# A nanobody against a fructose-transporter IIA subunit: reading an interface one mutation at a time

The target is the IIA subunit of a PTS fructose transporter from Bacillota, possibly one domain of a longer protein. Proteins of this family pass phosphoryl groups along during bacterial sugar uptake. The binder is a nanobody of 122 residues, and both chains are numbered sequentially from their first residue. No laboratory binding data enter these notes: structures and outcomes alike were computed.

Target sequence: MIGIILTGHAQFASGLTSSMHLLAGEVEQYAYVDFPAGMDQYDLLEKIKQAKEQLSDCKEWILLTDIVGGTPFKMSVLYSMQEEHVRVLTGTSLPLLLQMVLSRSTIKNTDELIQSSIKEAAGSMVEFHAKDYQ

Starting nanobody: QVQLQESGGGLVQPGGSLRLSCSASGSSISDYFLGWYRQALGKQRELVANILPDGNTSYIDSVKGRFTISRDNAKNMVYLQMNSLKPEDTAVYFCNAEYFDIKGGGRLYEYWGQGTQVTVSS

Computed backbone of the complex, before any changes:
Amino acid sequence: MIGIILTGHAQFASGLTSSMHLLAGEVEQYAYVDFPAGMDQYDLLEKIKQAKEQLSDCKEWILLTDIVGGTPFKMSVLYSMQEEHVRVLTGTSLPLLLQMVLSRSTIKNTDELIQSSIKEAAGSMVEFHAKDYQ
Amino acid sequence: QVQLQESGGGLVQPGGSLRLSCSASGSSISDYFLGWYRQALGKQRELVANILPDGNTSYIDSVKGRFTISRDNAKNMVYLQMNSLKPEDTAVYFCNAEYFDIKGGGRLYEYWGQGTQVTVSS
Repeated sequence: MIGIILTGHAQFASGLTSSMHLLAGEVEQYAYVDFPAGMDQYDLLEKIKQAKEQLSDCKEWILLTDIVGGTPFKMSVLYSMQEEHVRVLTGTSLPLLLQMVLSRSTIKNTDELIQSSIKEAAGSMVEFHAKDYQ
Repeated sequence: QVQLQESGGGLVQPGGSLRLSCSASGSSISDYFLGWYRQALGKQRELVANILPDGNTSYIDSVKGRFTISRDNAKNMVYLQMNSLKPEDTAVYFCNAEYFDIKGGGRLYEYWGQGTQVTVSS
């Protein structure tokens, strides 16, 4: 199973995790790490390492991050350069997180899981147009 | 494509202060990962401080409480305020900028200034 670790500013990770649990139930090989105000960049990196180590039954991991300009993204990229089989995404939404946790039971190839999950999440970002129901 | 130019280095007595400036041109630095590195004679270049687009900063232990990194996006400037300077702070200081180009396929670009000498000597 591909491990999933979610990290982001403040309660981004814990908040999305609470929504994901409501919608998808309990999931295995999943962890989250919040980045609160005042936390040091390298303390966050250490927490990300610890989260990955807790997912010991995995051989590949995907780190989901909130925004590209953020410390969670930078630390995740740094970690992926130090560790094999660690992949990093940014711009995480609840649809992206849901797609990842629900599809990894059937999609075992990491590249395929990433590509399909990004496609599905991007497709969920639409504007409702009232005239479509006239 | 950003071009970086440092200034503000010089000779200062122990306990003194200097403010290094890095002028950026060619692009706005607002989305850049910015840092100051230093290289003492015979040593490897080391990160001193960085400041990320989200405002988060980090410092090496030997400069914590004495050095402050900051940015002014409107002026396209990065600063390093150096207080309580010690002889071991003597080095060439380099401005560094990293850019993650999402539109260009996720490439990471790195840019360096030419460096400015800081000498702390009595």

The site on the target combined several kinds of surface. Target loop residues V68, G69 and G70 led into a helical stretch containing T71, F73, K74 and V77. Nearby lay the polar Q41, the aromatic Y42 and F35, and H9. A binder here had to satisfy greasy patches, a positive charge and several hydrogen-bonding groups together.

The starting nanobody was modelled with all three CDRs in contact. In CDR1, F33 met G69, F73 and K74. CDR2 supplied N50, L52, P53, D54, N56 and S58, while CDR3 supplied E98, F100 and I102. Each variant below was compared with the incumbent, the best design so far.

## E98D

E98, in the binder's CDR3, formed a salt bridge with target K74. The mutation to D kept the negative charge but shortened the side chain.

Against the incumbent, E98D was predicted to leave the nanobody a much poorer binder. The model gave no dependable placement for the variant, so D98's contacts could not be read. The likely reason is reach: the shorter acid may not have met K74 as well.

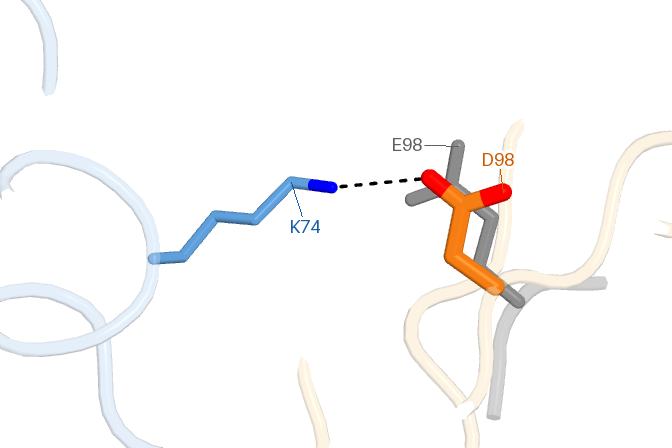
Close-up of E98D with target residue K74; the old side chain is gray, the new one orange and the target blue. Dashes in these pictures mark polar contacts in a single prediction; the text goes by what most predictions agree on, which may be fewer bonds.

## S58N/E98M

This variant joined two mutations. In CDR2, S58 touched target Q41 and Y42, and N would be a larger polar replacement. In CDR3, E98 again held K74, and M would remove the charge.

Against the incumbent, the S58N/E98M variant lost heavily on predicted affinity. Neither new residue had a reliably modelled position. Loss of the charge opposite K74 is a plausible contributor, but the pair does not show how much S58N mattered.

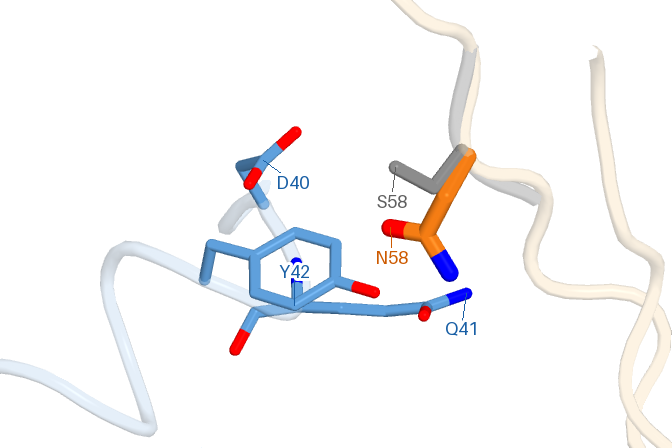
Close-up of S58N, laid onto the earlier design's pose, with target residues D40, Q41 and Y42.

## D54G

D54 was the most connected residue in CDR2. Its side chain hydrogen-bonded to target H9 and T71, including the backbone of T71, and it also touched G70. Its own backbone hydrogen-bonded to the backbone of G69. The mutation to G removed the side chain.

The effect of D54G on binding, judged against the incumbent, was a large predicted reduction. The variant's pose was too uncertain to show what remained. Since this was a single mutation, the loss can be assigned to it, probably because the acid's hydrogen bonds went with the side chain.

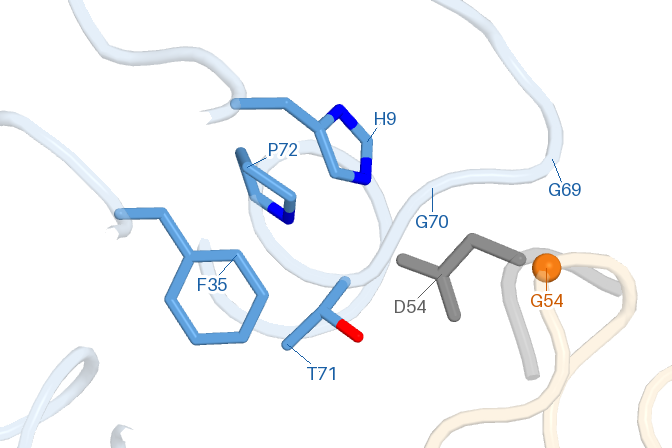
Close-up of D54G, laid onto the earlier design's pose, with target residues H9, F35, G69, G70, T71 and P72.

## E98D/F100I

Here the shorter acid at E98, the partner of K74, was combined with a change at F100. That CDR3 phenylalanine lay against target V68 and F73; I would stay hydrophobic but lose the ring.

Against the incumbent, E98D/F100I was predicted to leave the nanobody a far poorer binder. No trustworthy arrangement emerged for either residue. E98D had already lost badly alone, so this result says little about F100I.

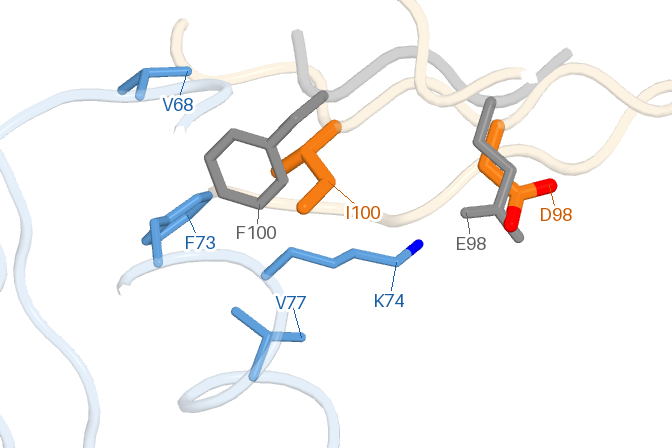
Close-up of F100I and E98D with target residues V68, F73, K74 and V77.

## D54L/T57Q/F100I

Three mutations came together. D54 carried the hydrogen bonds to H9 and T71, T57 made only slight contact with Q41, and F100 covered V68 and F73. The replacements were a hydrophobic L, a longer polar Q and a ringless I.

Against the incumbent, the D54L/T57Q/F100I variant lost by a wide margin on predicted affinity. The new contacts could not be resolved. Leucine cannot replace an acid's hydrogen bonds, which probably hurt, though the shares of the other two mutations remain unknown.

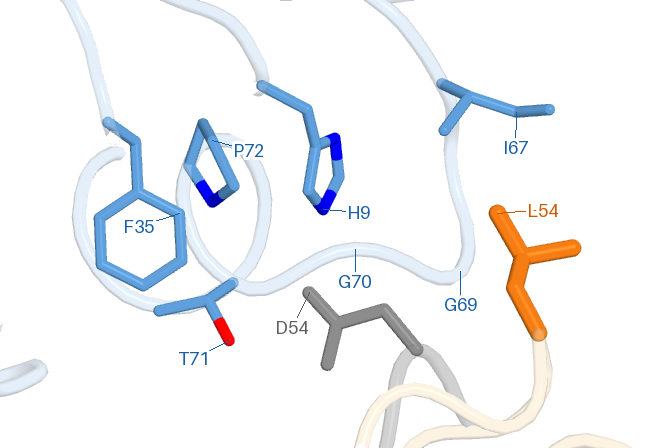
Close-up of D54L with target residues H9, F35, I67, G69, G70, T71 and P72.

## F33L/T57H

F33, in CDR1, rested on target G69, F73 and K74, while T57 lightly touched Q41. L kept position 33 hydrophobic without its aromatic ring; H put a ring at position 57.

The effect of F33L/T57H on binding, judged against the incumbent, was a large predicted reduction. Again, the modelled interface was too unsure to list new contacts. Losing the ring at position 33 may have mattered, but the two mutations were not separated.

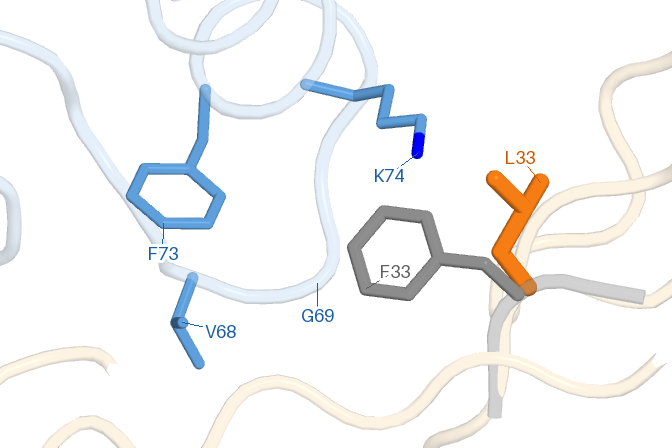
Close-up of F33L, laid onto the earlier design's pose, with target residues V68, G69, F73 and K74.

## N56Y/F100W

In CDR2, N56 hydrogen-bonded to target Q41 and touched F35 and T71. In CDR3, F100 covered V68 and F73. Both replacements, Y and W, were bulkier.

Against the incumbent, N56Y/F100W was predicted to leave the nanobody a much poorer binder. No settled placement was available for either new side chain. Added bulk may have fitted badly, but which position suffered is unclear.

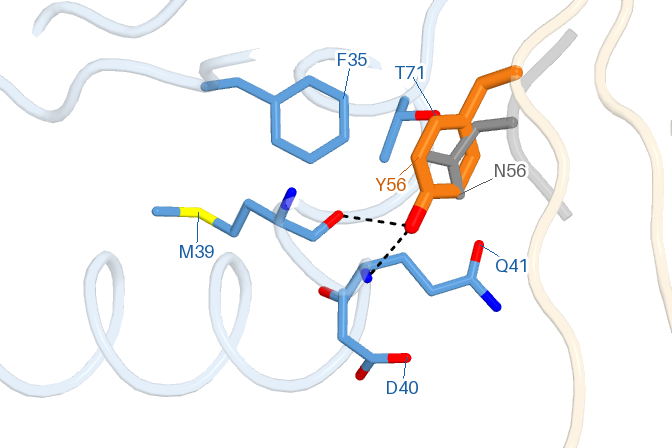
Close-up of N56Y with target residues F35, M39, D40, Q41 and T71.

## L52F

L52, in CDR2, touched target T71 and K74. The mutation exchanged one hydrophobic side chain for a larger, aromatic one.

Against the incumbent, the L52F variant won by a wide margin on predicted affinity. F52 kept T71 and K74 and added Q41 and M75. The broader hydrophobic contact is the likely reason. L52F was carried forward, making this variant the new incumbent.

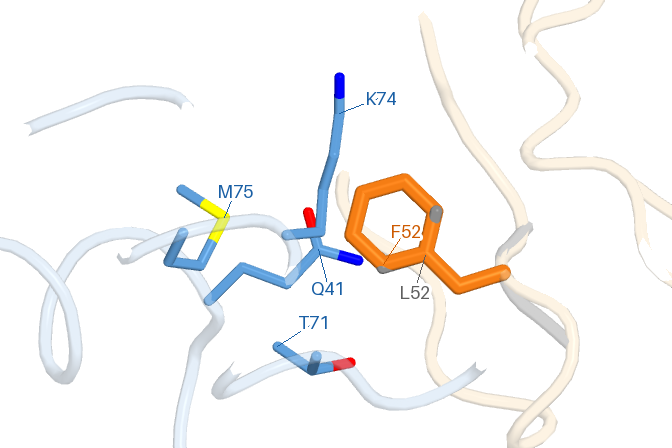
Close-up of L52F with target residues Q41, T71, K74 and M75.

## S58W/I102V/G106L

In the new incumbent, S58 touched target Q41 and I102 touched V68, while G106 had no steady contact. This variant placed a large aromatic at 58, a slightly smaller hydrophobic at 102 and a hydrophobic side chain at 106.

The effect of S58W/I102V/G106L on binding, judged against the incumbent, was a plain predicted improvement. W58 reached both Q41 and Y42, V102 stayed on V68, and L106 gained F73. The extra hydrophobic contact probably helped, but credit cannot be divided among the three. All three mutations joined L52F in the new incumbent.

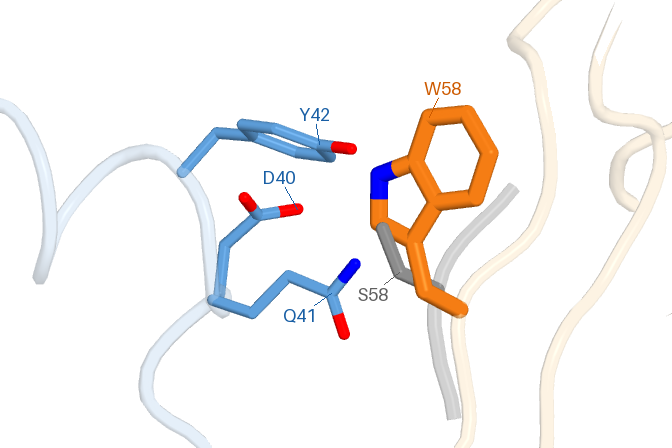
Close-up of S58W with target residues D40, Q41 and Y42.

## F33M

F33 now touched target G69 and K74. Methionine would keep the position hydrophobic but replace the flat ring with a flexible chain.

Against the incumbent, F33M was predicted to leave the nanobody a far poorer binder. Its new contacts could not be modelled dependably. As the only mutation, it ties the loss to position 33 and suggests that hydrophobicity without the ring was not enough.

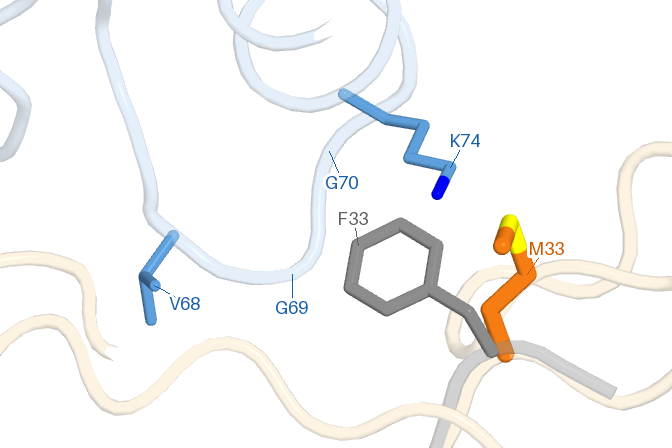
Close-up of F33M, laid onto the earlier design's pose, with target residues V68, G69, G70 and K74.

## W58S/E98Q

W58 covered target Q41 and Y42, and E98 formed the salt bridge with K74. S restored the small starting residue at 58; Q kept roughly the length of E but removed its charge.

Against the incumbent, the W58S/E98Q variant lost heavily on predicted affinity. S58 kept Q41 but not Y42, and Q98 had only marginal contact with K74. Losing both the aromatic surface and the charge pairing fits the result, without revealing their separate costs.

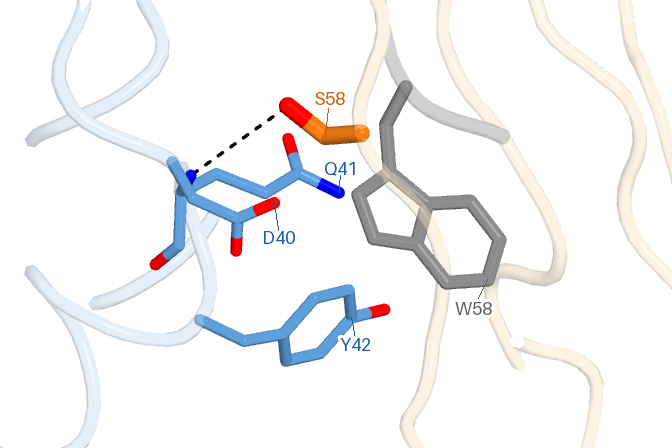
Close-up of W58S with target residues D40, Q41 and Y42.

## F33W/F52I/L106V

Three hydrophobic positions changed together. F33 touched G69 and K74; F52 touched Q41, T71 and K74; L106 touched F73. W enlarged the first side chain, while I and V reduced the other two.

The effect of F33W/F52I/L106V on binding, judged against the incumbent, was a large predicted reduction. The interface was not modelled clearly enough to read. Altered hydrophobic size is a reasonable suspicion, but no one position can be blamed.

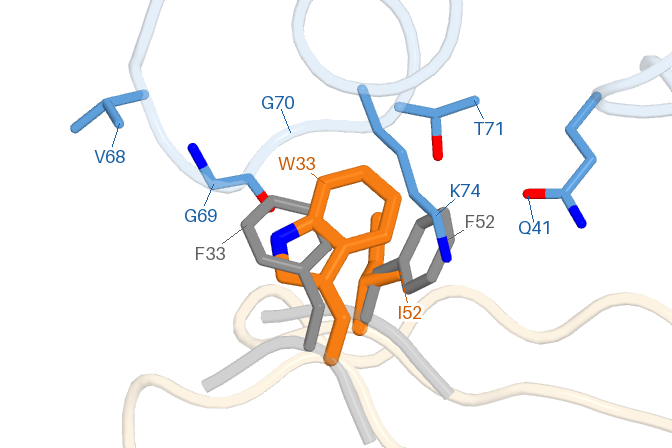
Close-up of F33W and F52I with target residues Q41, V68, G69, G70, T71 and K74.

## F52A/F100Y

F52 covered target Q41, T71 and K74, and F100 now touched F73, K74 and V77. A would remove most of the first side chain; Y would add a hydroxyl to the second.

Against the incumbent, F52A/F100Y was predicted to leave the nanobody a much poorer binder. A52 retained only a faint contact with T71, and Y100 kept F73 alone. N56 gained F35, while D54 lost some contact with T71. The shrunken hydrophobic surface probably contributed, though the two mutations were not tested apart.

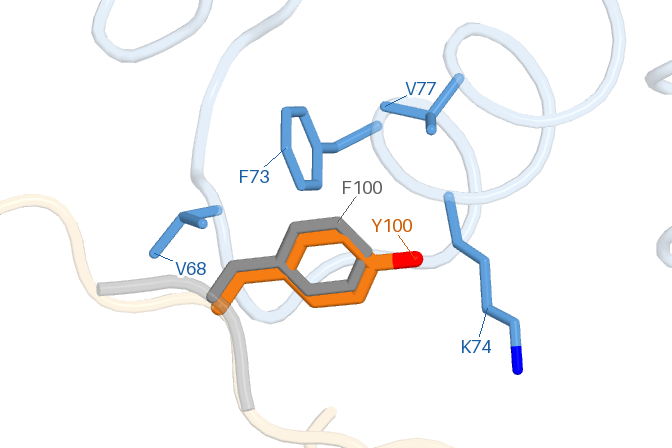
Close-up of F100Y with target residues V68, F73, K74 and V77.

## G104R/R107E

Neither G104 nor R107, both in CDR3, had a steady target contact. The mutations introduced a positive charge at 104 and reversed the charge at 107.

Against the incumbent, the G104R/R107E variant won on predicted affinity by a plain margin. Neither R104 nor E107 gained a steady target contact, though the unchanged L106 now touched T90 as well. The contacts do not explain how the mutations helped. Both were carried forward into the new incumbent.

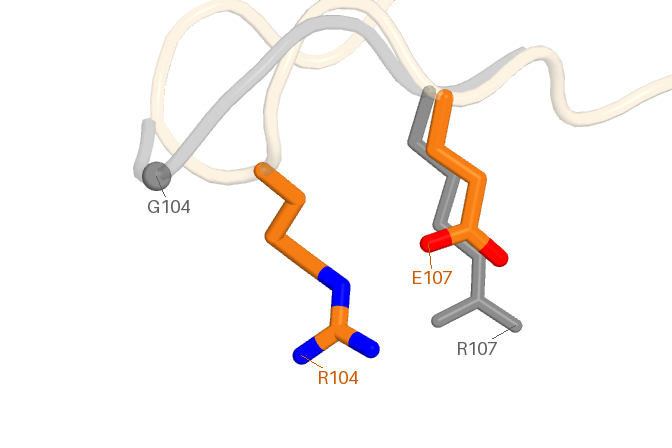
Close-up of G104R and R107E, with no target residue close enough to be drawn.

## F33S/F52Y/D54V

F33 touched target G69 and K74, F52 covered Q41, T71, K74 and M75, and D54 held its hydrogen bonds to H9 and T71. The variant put a small polar residue at 33, a hydroxyl-bearing ring at 52 and a hydrophobic residue at 54.

The effect of F33S/F52Y/D54V on binding, judged against the incumbent, was a large predicted reduction. The new side chains had no reliable placement. Losing the ring at 33 and the acid at 54 are likely contributors; F52Y cannot be judged separately.

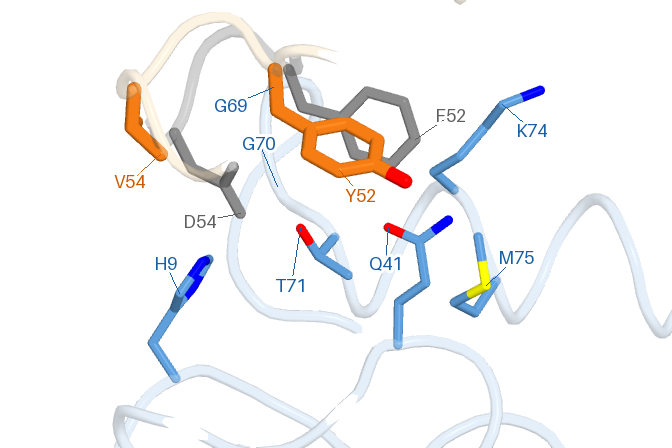
Close-up of F52Y and D54V, laid onto the earlier design's pose, with target residues H9, Q41, G69, G70, T71, K74 and M75.

## F33N/F52M/L106I

F33 and F52 had the same partners as before, while L106 touched target F73 and T90. N made position 33 polar, M removed the ring at 52, and I changed the hydrophobic shape at 106.

Against the incumbent, F33N/F52M/L106I was predicted to leave the nanobody a far poorer binder. The variant's contacts remained unresolved. The missing aromatic rings may explain part of the loss, but L106I was never isolated.

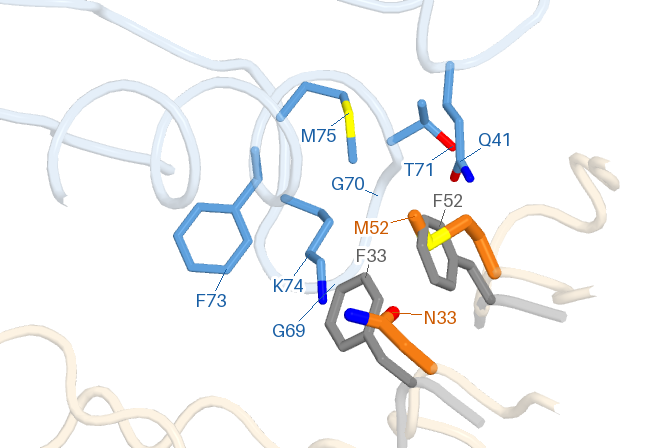
Close-up of F52M and F33N with target residues Q41, G69, G70, T71, F73, K74 and M75.

## The best design and what this target wants

The overall best was the variant that introduced G104R/R107E, which also carried L52F, S58W, I102V and G106L. It was predicted to bind far better than the starting nanobody.

Best nanobody: QVQLQESGGGLVQPGGSLRLSCSASGSSISDYFLGWYRQALGKQRELVANIFPDGNTWYIDSVKGRFTISRDNAKNMVYLQMNSLKPEDTAVYFCNAEYFDVKRGLELYEYWGQGTQVTVSS

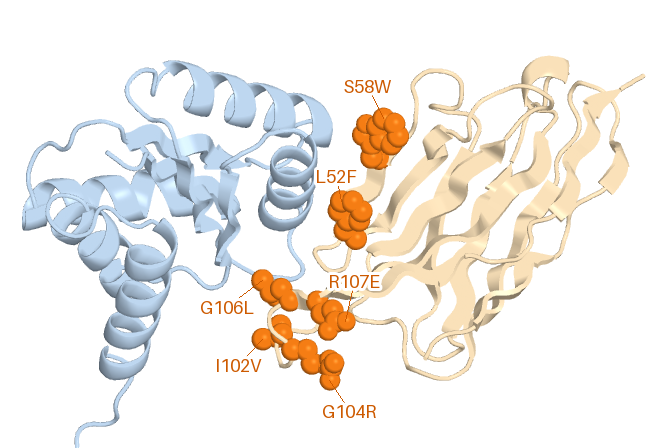
The whole final complex, with the target pale blue, the binder pale orange and the side chains that differ from the start shown as orange spheres.

The predictions favor a binder that combines aromatic surface with a few well-placed acids. At position 33, they favor phenylalanine against G69 and K74: F33M lost alone, and L, W, S and N all lost in combinations. At position 52, phenylalanine suits the patch formed by Q41, T71, K74 and M75. L52F won alone, while I, A, Y and M appeared only in losing combinations.

The acids deserve particular care. D54 is favored for its hydrogen bonds to H9 and T71; removing its side chain was costly even as a single mutation. E98 is favored opposite K74, where both charge and length appear to matter: D lost alone, and the uncharged M and Q lost alongside other mutations.

Other lessons are softer. W58 offers broad contact with Q41 and Y42 and a modelled hydrogen bond to D40, but its gain came with two other mutations. F100 is the safer choice near F73, K74 and V77, since I, W and Y all lost, though never alone. N56, hydrogen-bonded to Q41 and T71, is also best kept, with the same caution. L106 adds hydrophobic contact with F73 and T90, and V102 maintains contact with V68, but neither has been isolated.

The predictions therefore advise against trimming the aromatics at 33 and 52, replacing D54, or shortening or neutralizing E98. They also leave room for changes outside direct contact: G104R/R107E helped as a pair, for reasons the contacts do not reveal.